# Fitting an antibody to the helix and loops of endoribonuclease L-PSP

The surface this antibody covers on endoribonuclease L-PSP, a protein from Dikarya fungi, is a helix with loops nearby. The helix offers hydrophobic side chains, exposed glycines and a glutamate. One loop is acidic, and another presents alanine, leucine and proline.

Target sequence: MARPSYHVYPGYAAGLSEGFNYSQSVRVGDRIEASGQGGWDRETGKIPEDALEEINQAFSNLDVALKDAGGNGLSQVYRLNLYITDMATLLEPAGEAMRKWFPNHRPLLTAVGVASLALPGMRVEIEAVALDLEGDKANEG

Starting antibody Fv: VH: QVQLVQSGAEVKKPGASVKVSCKAFGYTFTDRDMHWVRQAPGQGLEWVGWINIKKGDARYAQKFQGRVTMTRDTSISTAYMELSRLRSDDTAVYYCARLSLRTTLSAMDYWGQGTMVTVSS VL: DIQMTQSPSSVSASVGDRVTIACQASQSIYSFLNWYQQRPGKAPQLLIYRASTLQSGVPSRFSGSGSGTDFTLTINSLQPEDFATYYCQQSLGLPSTFGGGTKLEIK

Structure prediction before any mutation:
């Protein structure tokens, strides 16, 4: 049984991980899981004013978090949970983003409306589970 | 042993530009980001901007957007802030301040001594 | 932008007194709040980061508390070198913003 290895990609998210005492991703054998990723700029934490840009940045951050744990990023995701603050305005942009970021497969999707998210200006947060069958035992923690 | 040493005081006319330097000692310059903060005489502290020293990317407070440029030269461990189209209300002490971690969420653990910029006609 | 409100703007106290300084954020900044001391004619110096952690070399008479929107800096048993201006600063988001400062003066 593989032990979890925990990972933190650099920049703004590293500050969040330190401040809230958590990790950005974890690897358990072939499975990689990412903590919820917002649309923050990876260096400054700024949330884009445009909602589709925020969603795309969240997927970009998620891709980084999964790769940081030794995977190949979004191509290996089989399950997504989307947390969004305004279903009426955000669901269509989220669908556009799903087509952009998952051109070669269709992962499971649950989209849930929430009253608020943790950081100022956040409208979307995405957590994911991926399977990397090319796993590396060096990532065991 | 960590030290930030800034260039000397400047007196400028309205409409001119000023470039303040900040030389880092005692640490690997590219391992930490930097804020620039100013303080008008008798006033509080005001954030001017931030620079990623390793990558060279910068972000500025809205009121300075279009007038400020932050750069660095990693070969001499020196950061720069240039402010153009100076106005009398730009009169202030300008500080560089190192971030304690390479993230904007961290604190400013070492400050330069400050550079007084006086703008008068 | 996150506004930081600091109170009082000034306080007079004697050596040996206990002083508290308050800082309030316009929205939750969790614990991403830092405190700085600025002696007259000098650059600011970091005292406390992440609301309650003392910077290396800072005397234990300084302490910080709070989370969310309300924060306090406490100085126990004031010393002559503590007469300075104190600033809080939020580091959660850019632009990074400071409180207006609290000037601590000798009575």
């Amino acid at each position: 049984m593989a032990r979890p290895s925990y990972h933190v990609y650099p920049g703004y998210a590293a500050g969040l991980s330190e401040g809230f005492n958590y990790s950005q991703s974890v690897r358990v054998g072939d499975r990689i899981e990412a903590s919820g990723q917002g649309g923050w700029d990876r260096e400054t934490g700024k949330i884009p004013e445009d909602a589709l840009e925020e969603i795309n940045q969240a997927f970009s951050n998620l891709d980084v978090a999964l790769k940081d744990a030794g995977g190949n990023g979004l191509s290996q995701v089989y399950r997504l949970n989307l947390y969004i603050t305004d279903m009426a305005t955000l669901l269509e942009p989220a669908g556009e983003a799903m087509r952009k970021w998952f051109p070669n497969h269709r992962p499971l999707l649950t989209a849930v409306g929430v009253a608020s998210l943790a950081l100022p200006g956040m409208r979307v947060e995405i957590e994911a589970v991926a399977l990397d069958l090319e796993g590396d035992k060096a990532n065991e923690g | 042993q960590v030290q930030l040493v800034q260039s000397g005081a400047e007196v400028k006319k309205p409409g001119a530009s000023v470039k303040v330097s900040c030389k880092a000692f005692g640490y690997t310059f590219t391992d930490r980001d930097m804020h620039w903060v100013r303080q008008a005489p008798g006033q509080g502290l005001e954030w001017v901007g931030w620079i990623n020293i390793k990558k060279g990317d910068a972000r500025y407070a809205q009121k300075f957007q279009g007038r400020v440029t932050m750069t660095r030269d990693t070969s001499i461990s020196t950061a720069y802030m240039e402010l153009s189209r100076l106005r009398s209300d730009d009169t202030a002490v300008y500080y560089c301040a190192r971030l304690s971690l390479r993230t904007t969420l961290s604190a400013m653990d070492y400050w330069g001594q400050g550079t007084m910029v006086t703008v008068s006609s | 932008d996150i506004q930081m409100t600091q109170s009082p703007s000034s306080v007079s106290a004697s050596v040996g007194d206990r002083v508290t300084i308050a800082c309030q954020a316009s929205q939750s900044i969790y614990s991403f709040l830092n405190w700085y001391q600025q002696r007259p004619g000098k650059a600011p110096q970091l005292l406390i980061y992440r609301a309650s952690t003392l910077q290396s070399g800072v005397p234990s008479r300084f302490s910080g508390s709070g989370s969310g929107t309300d924060f306090t800096l406490t100085i126990n048993s004031l010393q002559p070198e503590d007469f300075a201006t104190y600033y809080c600063q939020q580091s959660l988001g850019l632009p990074s913003t400071f409180g207006g400062g609290t000037k601590l003066e000798i009575k």

Heavy- and light-chain residues carry the prefixes H: and L:, while residues without a prefix belong to the target. Numbering runs sequentially along each chain and follows no antibody scheme. Structures and outcomes alike are computer predictions, unconfirmed by experiment. Each mutant is built from, and compared with, the current lead, meaning the best design so far.

## The helix face and the proline loop

The first mutant changes H:leucine 105 to glutamate. This CDR-H3 leucine rests against Tyr12, Gly15 and Leu16 on the target helix.

Predicted binding is reduced, and the mutant has no reliable modelled position on the target. A likely reason is that a carboxylate pays to shed its water on this largely nonpolar patch and gains little in return.

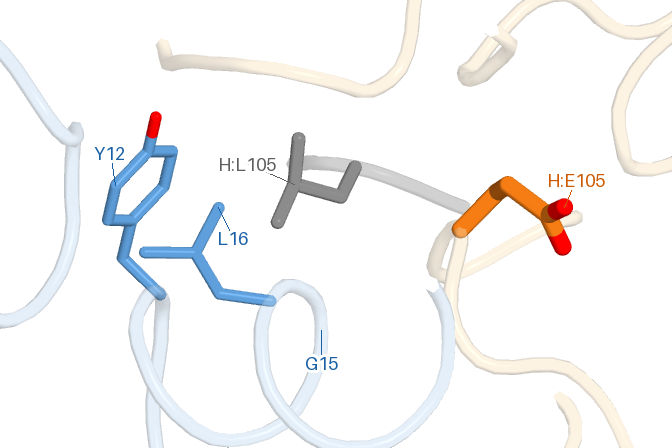
H:leucine 105 to glutamate, with the old side chain in gray, the new one in orange, and target residues Tyr12, Gly15 and Leu16 in blue. The close-ups each come from a single predicted structure, whose polar contacts are dashed; the discussion ignores those that don't recur across predictions.

In CDR-L3, the next mutation is L:leucine 92 to valine. The leucine touches Pro120, and its backbone forms a hydrogen bond with Tyr12.

This mutant scores below the current lead, and its contacts are uncertain. Valine is shorter and branches closer to the backbone, so it may miss Pro120 or strain the hydrogen bond.

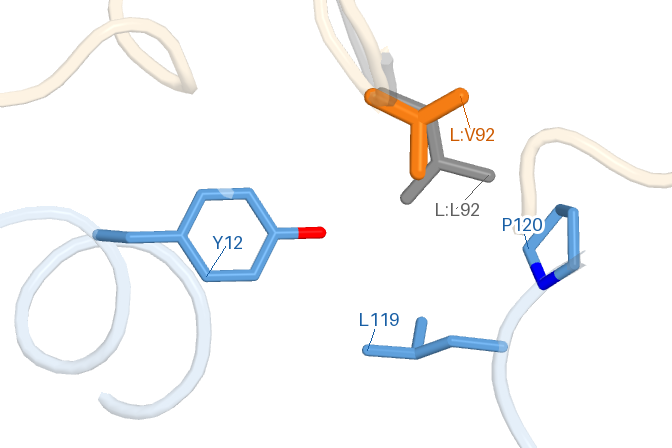
L:leucine 92 to valine, beside Tyr12, Leu119 and Pro120.

## The acidic loop and the helix

One mutant combines H:lysine 55 to arginine, H:leucine 105 to phenylalanine and L:arginine 50 to lysine. H:Lys55 forms a salt bridge with Glu43, L:Arg50 forms one with Glu18, and H:Leu105 lies on the helix.

Together they are predicted to destabilize the complex, and no dependable arrangement emerges. The charges are preserved, which suggests a problem of shape or reach, but this mutant cannot show which mutation is responsible.

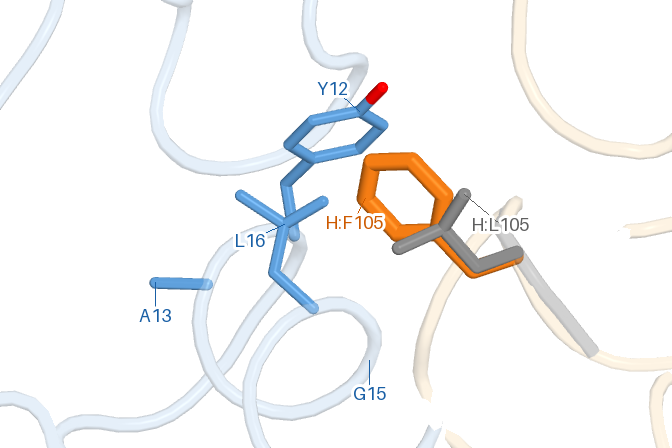
H:leucine 105 to phenylalanine, overlaid on the earlier design's pose near Tyr12, Ala13, Gly15 and Leu16.

Next, H:leucine 105 to phenylalanine is made alone, replacing the side chain that meets Tyr12, Gly15 and Leu16.

Predicted binding is reduced, with no trustworthy view of the new contacts. The ring is therefore enough to do harm, though that does not clear the other two mutations. Since glutamate also fares worse than leucine, the site probably selects for size and shape as well as hydrophobicity.

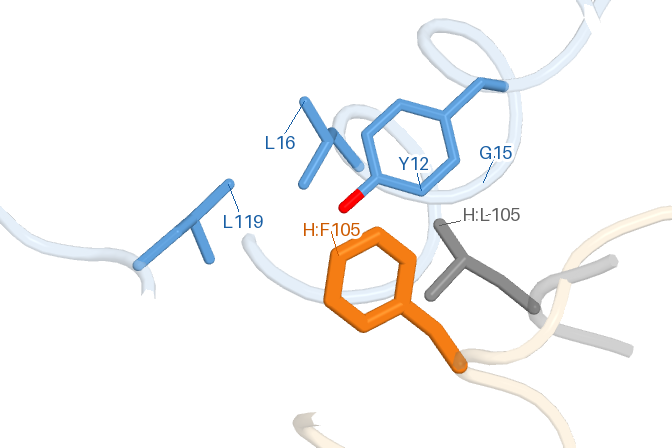
H:leucine 105 to phenylalanine, with Tyr12, Gly15, Leu16 and Leu119.

In CDR-H2, H:asparagine 52 to phenylalanine replaces a residue that hydrogen-bonds to Glu43.

The mutant scores below the current lead, which is still the starting design. Its placement is unclear, but a nonpolar ring cannot supply that hydrogen bond and probably makes a poor neighbor for a carboxylate.

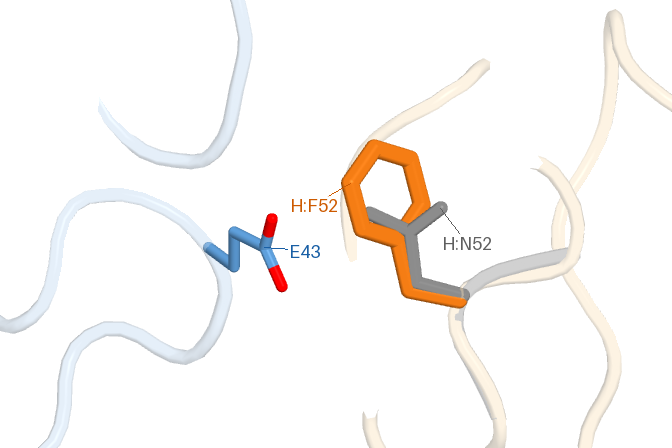
H:asparagine 52 to phenylalanine, overlaid on the earlier design's pose beside Glu43.

## Around Pro120 and Glu18

The mutation L:glycine 93 to methionine adds a side chain at a CDR-L3 position that has no consistent contact with the target.

Predicted binding is greatly improved, and this mutant becomes the current lead. L:Met93 settles against Pro120, where its flexible, nonpolar side chain likely buries surface that glycine leaves open.

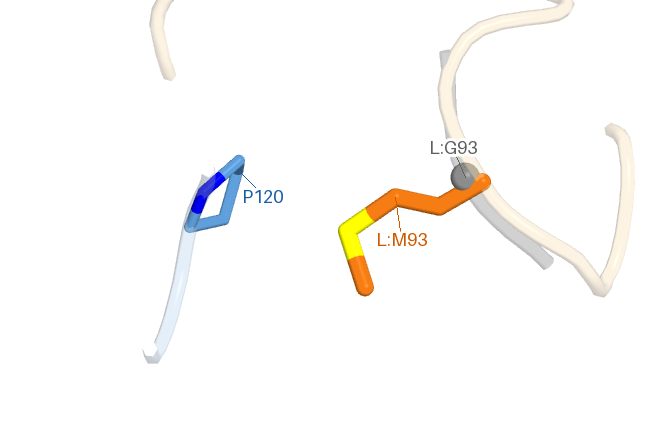
L:glycine 93 to methionine, next to Pro120.

In CDR-H3, H:leucine 101 to asparagine alters a residue that leans on Glu18 in the current lead.

Predicted binding is essentially unchanged, and the mutation is not kept. H:Asn101 hydrogen-bonds to Glu18, perhaps gaining about as much as it gives up in packing.

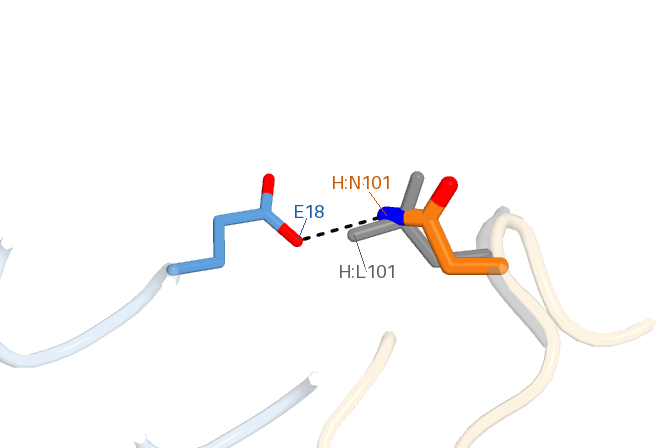
H:leucine 101 to asparagine, next to Glu18.

Another mutant brings together H:arginine 102 to lysine, L:tyrosine 30 to valine and L:leucine 92 to isoleucine. H:Arg102 only grazes Gly11. L:Tyr30, in CDR-L1, lies against Phe20 and hydrogen-bonds to the Ala118 backbone, while L:Leu92 engages Tyr12 and Pro120.

The combination scores far below the current lead, and its binding geometry is unresolved. Valine lacks tyrosine's ring and hydroxyl, and isoleucine branches near the backbone like the valine tried earlier at L:92. Either could contribute, but their effects cannot be separated.

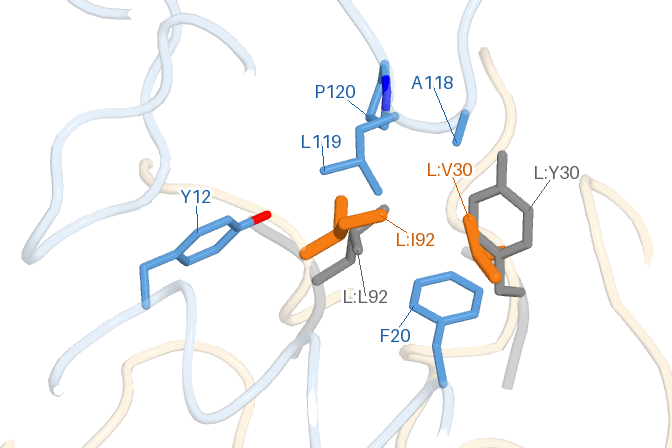
L:leucine 92 to isoleucine and L:tyrosine 30 to valine, among Tyr12, Phe20, Ala118, Leu119 and Pro120.

With H:leucine 101 to lysine, the side chain resting on Glu18 changes again.

The mutation is predicted to stabilize the complex and joins L:Met93 in the current lead. H:Lys101 keeps the packing against Glu18 and adds a salt bridge. Its hydrocarbon stem and charged tip probably explain the advantage, since leucine offers only packing and asparagine only a hydrogen bond.

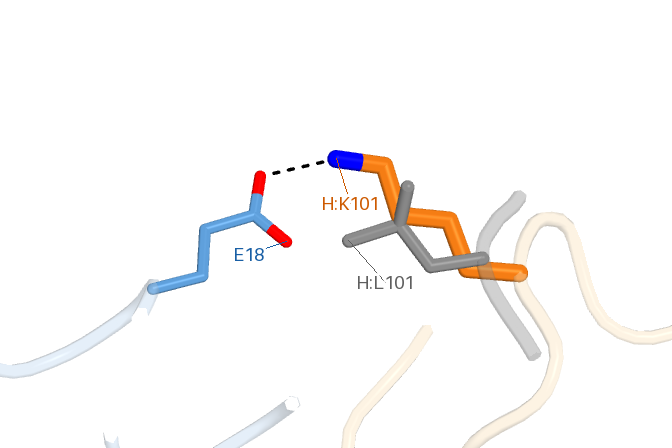
H:leucine 101 to lysine, next to Glu18.

## The loops on either side of the helix

The next mutant carries H:asparagine 52 to lysine, H:arginine 59 to proline and H:arginine 102 to proline. Beforehand, H:Asn52 hydrogen-bonds to Glu43, H:Arg59 forms a salt bridge with Asp41 and touches Thr44, and H:Arg102 brushes Gly11.

Predicted binding is improved, and all three pass into the current lead. H:Lys52 lies along Glu43 and forms a salt bridge with it. H:Pro59 retains the Thr44 contact but gives up Asp41, and H:Pro102 still only skims Gly11. Elsewhere, L:Leu92 reaches Leu119, and H:Asp57 no longer sits close to the like-charged Glu43. Better charge matching around Glu43 is a plausible explanation, though no single mutation can take the credit.

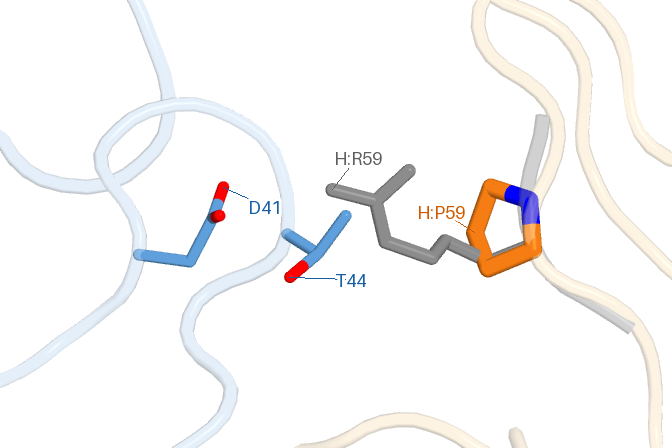
H:arginine 59 to proline, with Asp41 and Thr44.

Across the interface, L:tyrosine 30 to asparagine replaces a residue that now touches both Phe20 and Ala118 and hydrogen-bonds to the Ala118 backbone.

Predicted binding is sharply reduced. L:Asn30 still meets Phe20 but loses Ala118 entirely. The hydrogen bond from H:Thr103 to the Gly11 backbone also disappears, although L:Ile2 gains contact with Pro120. Asparagine seems too short to span the helix and loop as tyrosine does.

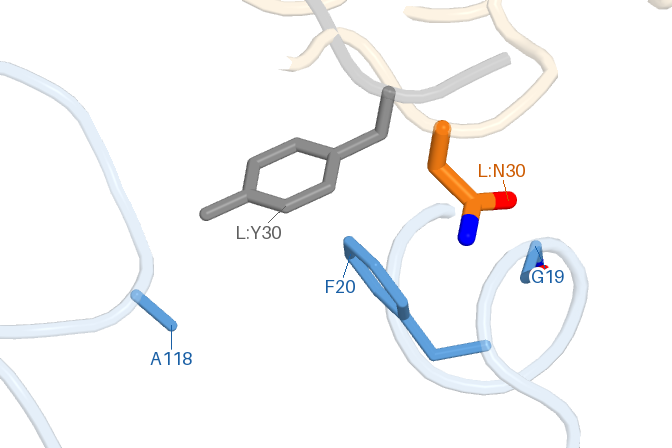
L:tyrosine 30 to asparagine, near Gly19, Phe20 and Ala118.

A further mutant combines H:proline 102 to glutamine, L:methionine 93 to arginine and L:leucine 94 to glutamine. H:Pro102 hardly reaches Gly11, whereas L:Met93 covers Pro120 and L:Leu94 rests on Thr44.

These changes are predicted to destabilize the complex severely, leaving no clear binding mode. Making the nonpolar CDR-L3 contacts polar may be the cost, but each mutation's share is unknown.

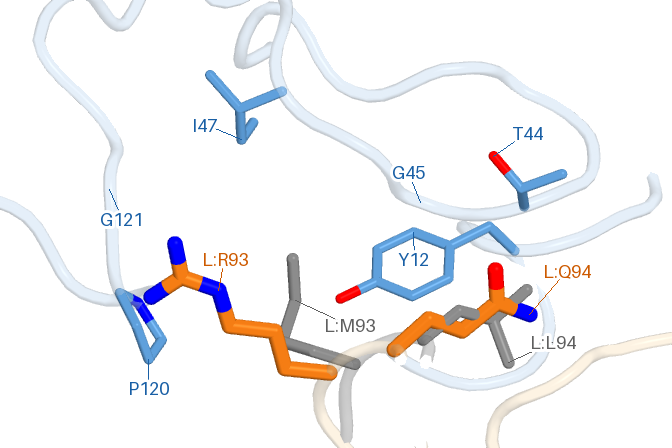
L:methionine 93 to arginine and L:leucine 94 to glutamine, with Tyr12, Thr44, Ile47 and Pro120.

Back in CDR-H2, H:aspartate 57 to threonine changes a residue with no lasting target contact in the current lead.

The mutant scores about level with the current lead, so aspartate stays. H:Thr57 makes no steady contact either, though H:Trp50 picks up one with Glu43. With the aspartate already clear of Glu43, there may be little repulsion left to relieve.

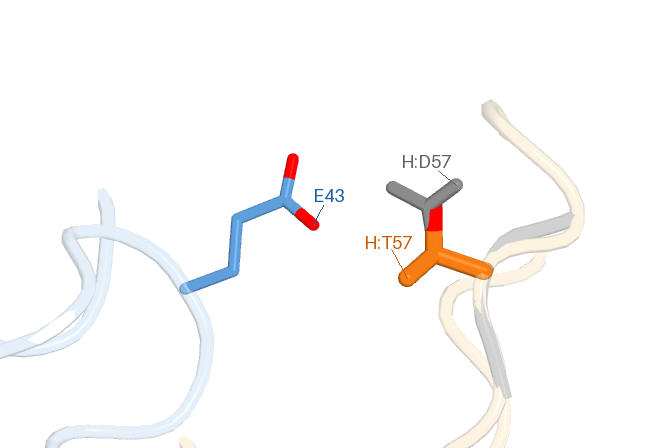
H:aspartate 57 to threonine, shown with Glu43.

## Along the helix from Gly11 to Phe20

Here the mutations are H:threonine 103 to glutamine, L:tyrosine 30 to tryptophan and L:arginine 50 to threonine. H:Thr103 hydrogen-bonds to the Gly11 backbone and touches Gly15. L:Tyr30 spans Phe20 and Ala118, and L:Arg50 lies against Glu18 in a salt bridge.

Predicted binding is greatly reduced, and the new contacts cannot be assigned reliably. Lost hydrogen bonds, crowding by tryptophan and the missing positive charge are all possible causes.

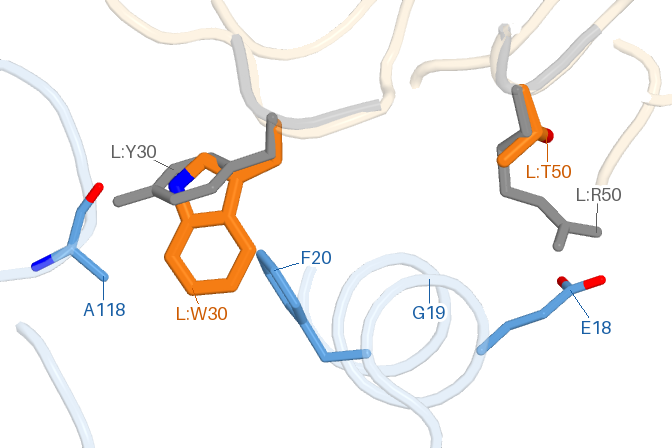
L:tyrosine 30 to tryptophan and L:arginine 50 to threonine, overlaid on the earlier design's pose near Glu18, Gly19, Phe20 and Ala118.

## The whole interface

The best design carries L:Met93, H:Lys101, H:Lys52, H:Pro59 and H:Pro102. It scores far above the starting design, and its interface is predicted with confidence.

Final sequence: VH: QVQLVQSGAEVKKPGASVKVSCKAFGYTFTDRDMHWVRQAPGQGLEWVGWIKIKKGDAPYAQKFQGRVTMTRDTSISTAYMELSRLRSDDTAVYYCARLSKPTTLSAMDYWGQGTMVTVSS VL: DIQMTQSPSSVSASVGDRVTIACQASQSIYSFLNWYQQRPGKAPQLLIYRASTLQSGVPSRFSGSGSGTDFTLTINSLQPEDFATYYCQQSLMLPSTFGGGTKLEIK

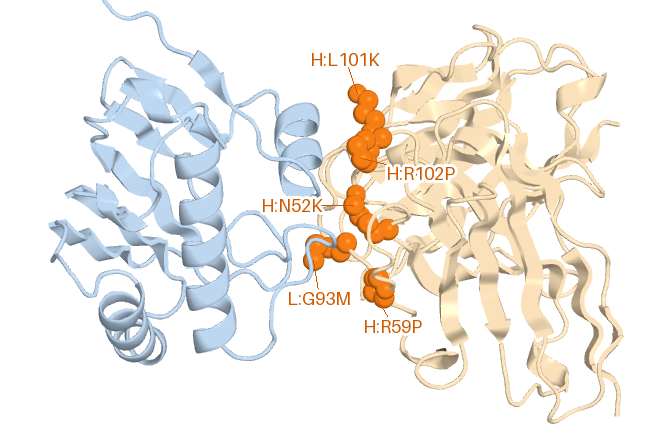
The final complex, with the target in pale blue, the antibody in pale orange and the side chains that differ from the start as orange spheres.

Against this target, the predictions favor nonpolar cover for the proline loop. Methionine at L:93 gives the largest gain from a single mutation, and leucine at L:92 is preferred to valine. The helix face suits leucine at H:105, while tyrosine at L:30 links Phe20 to Ala118. H:Thr103 and L:Phe32 also line the helix, and H:Trp50, H:Pro59 and L:Leu94 surround Thr44, though none of these is tested alone.

The predictions also favor long, positively charged side chains facing the glutamates: H:Lys101 and L:Arg50 at Glu18, and H:Lys52 and H:Lys55 at Glu43. The evidence is most direct for H:Lys101. They disfavor an acid or a bulky ring at H:105, phenylalanine at H:52, and a short side chain in place of L:Tyr30.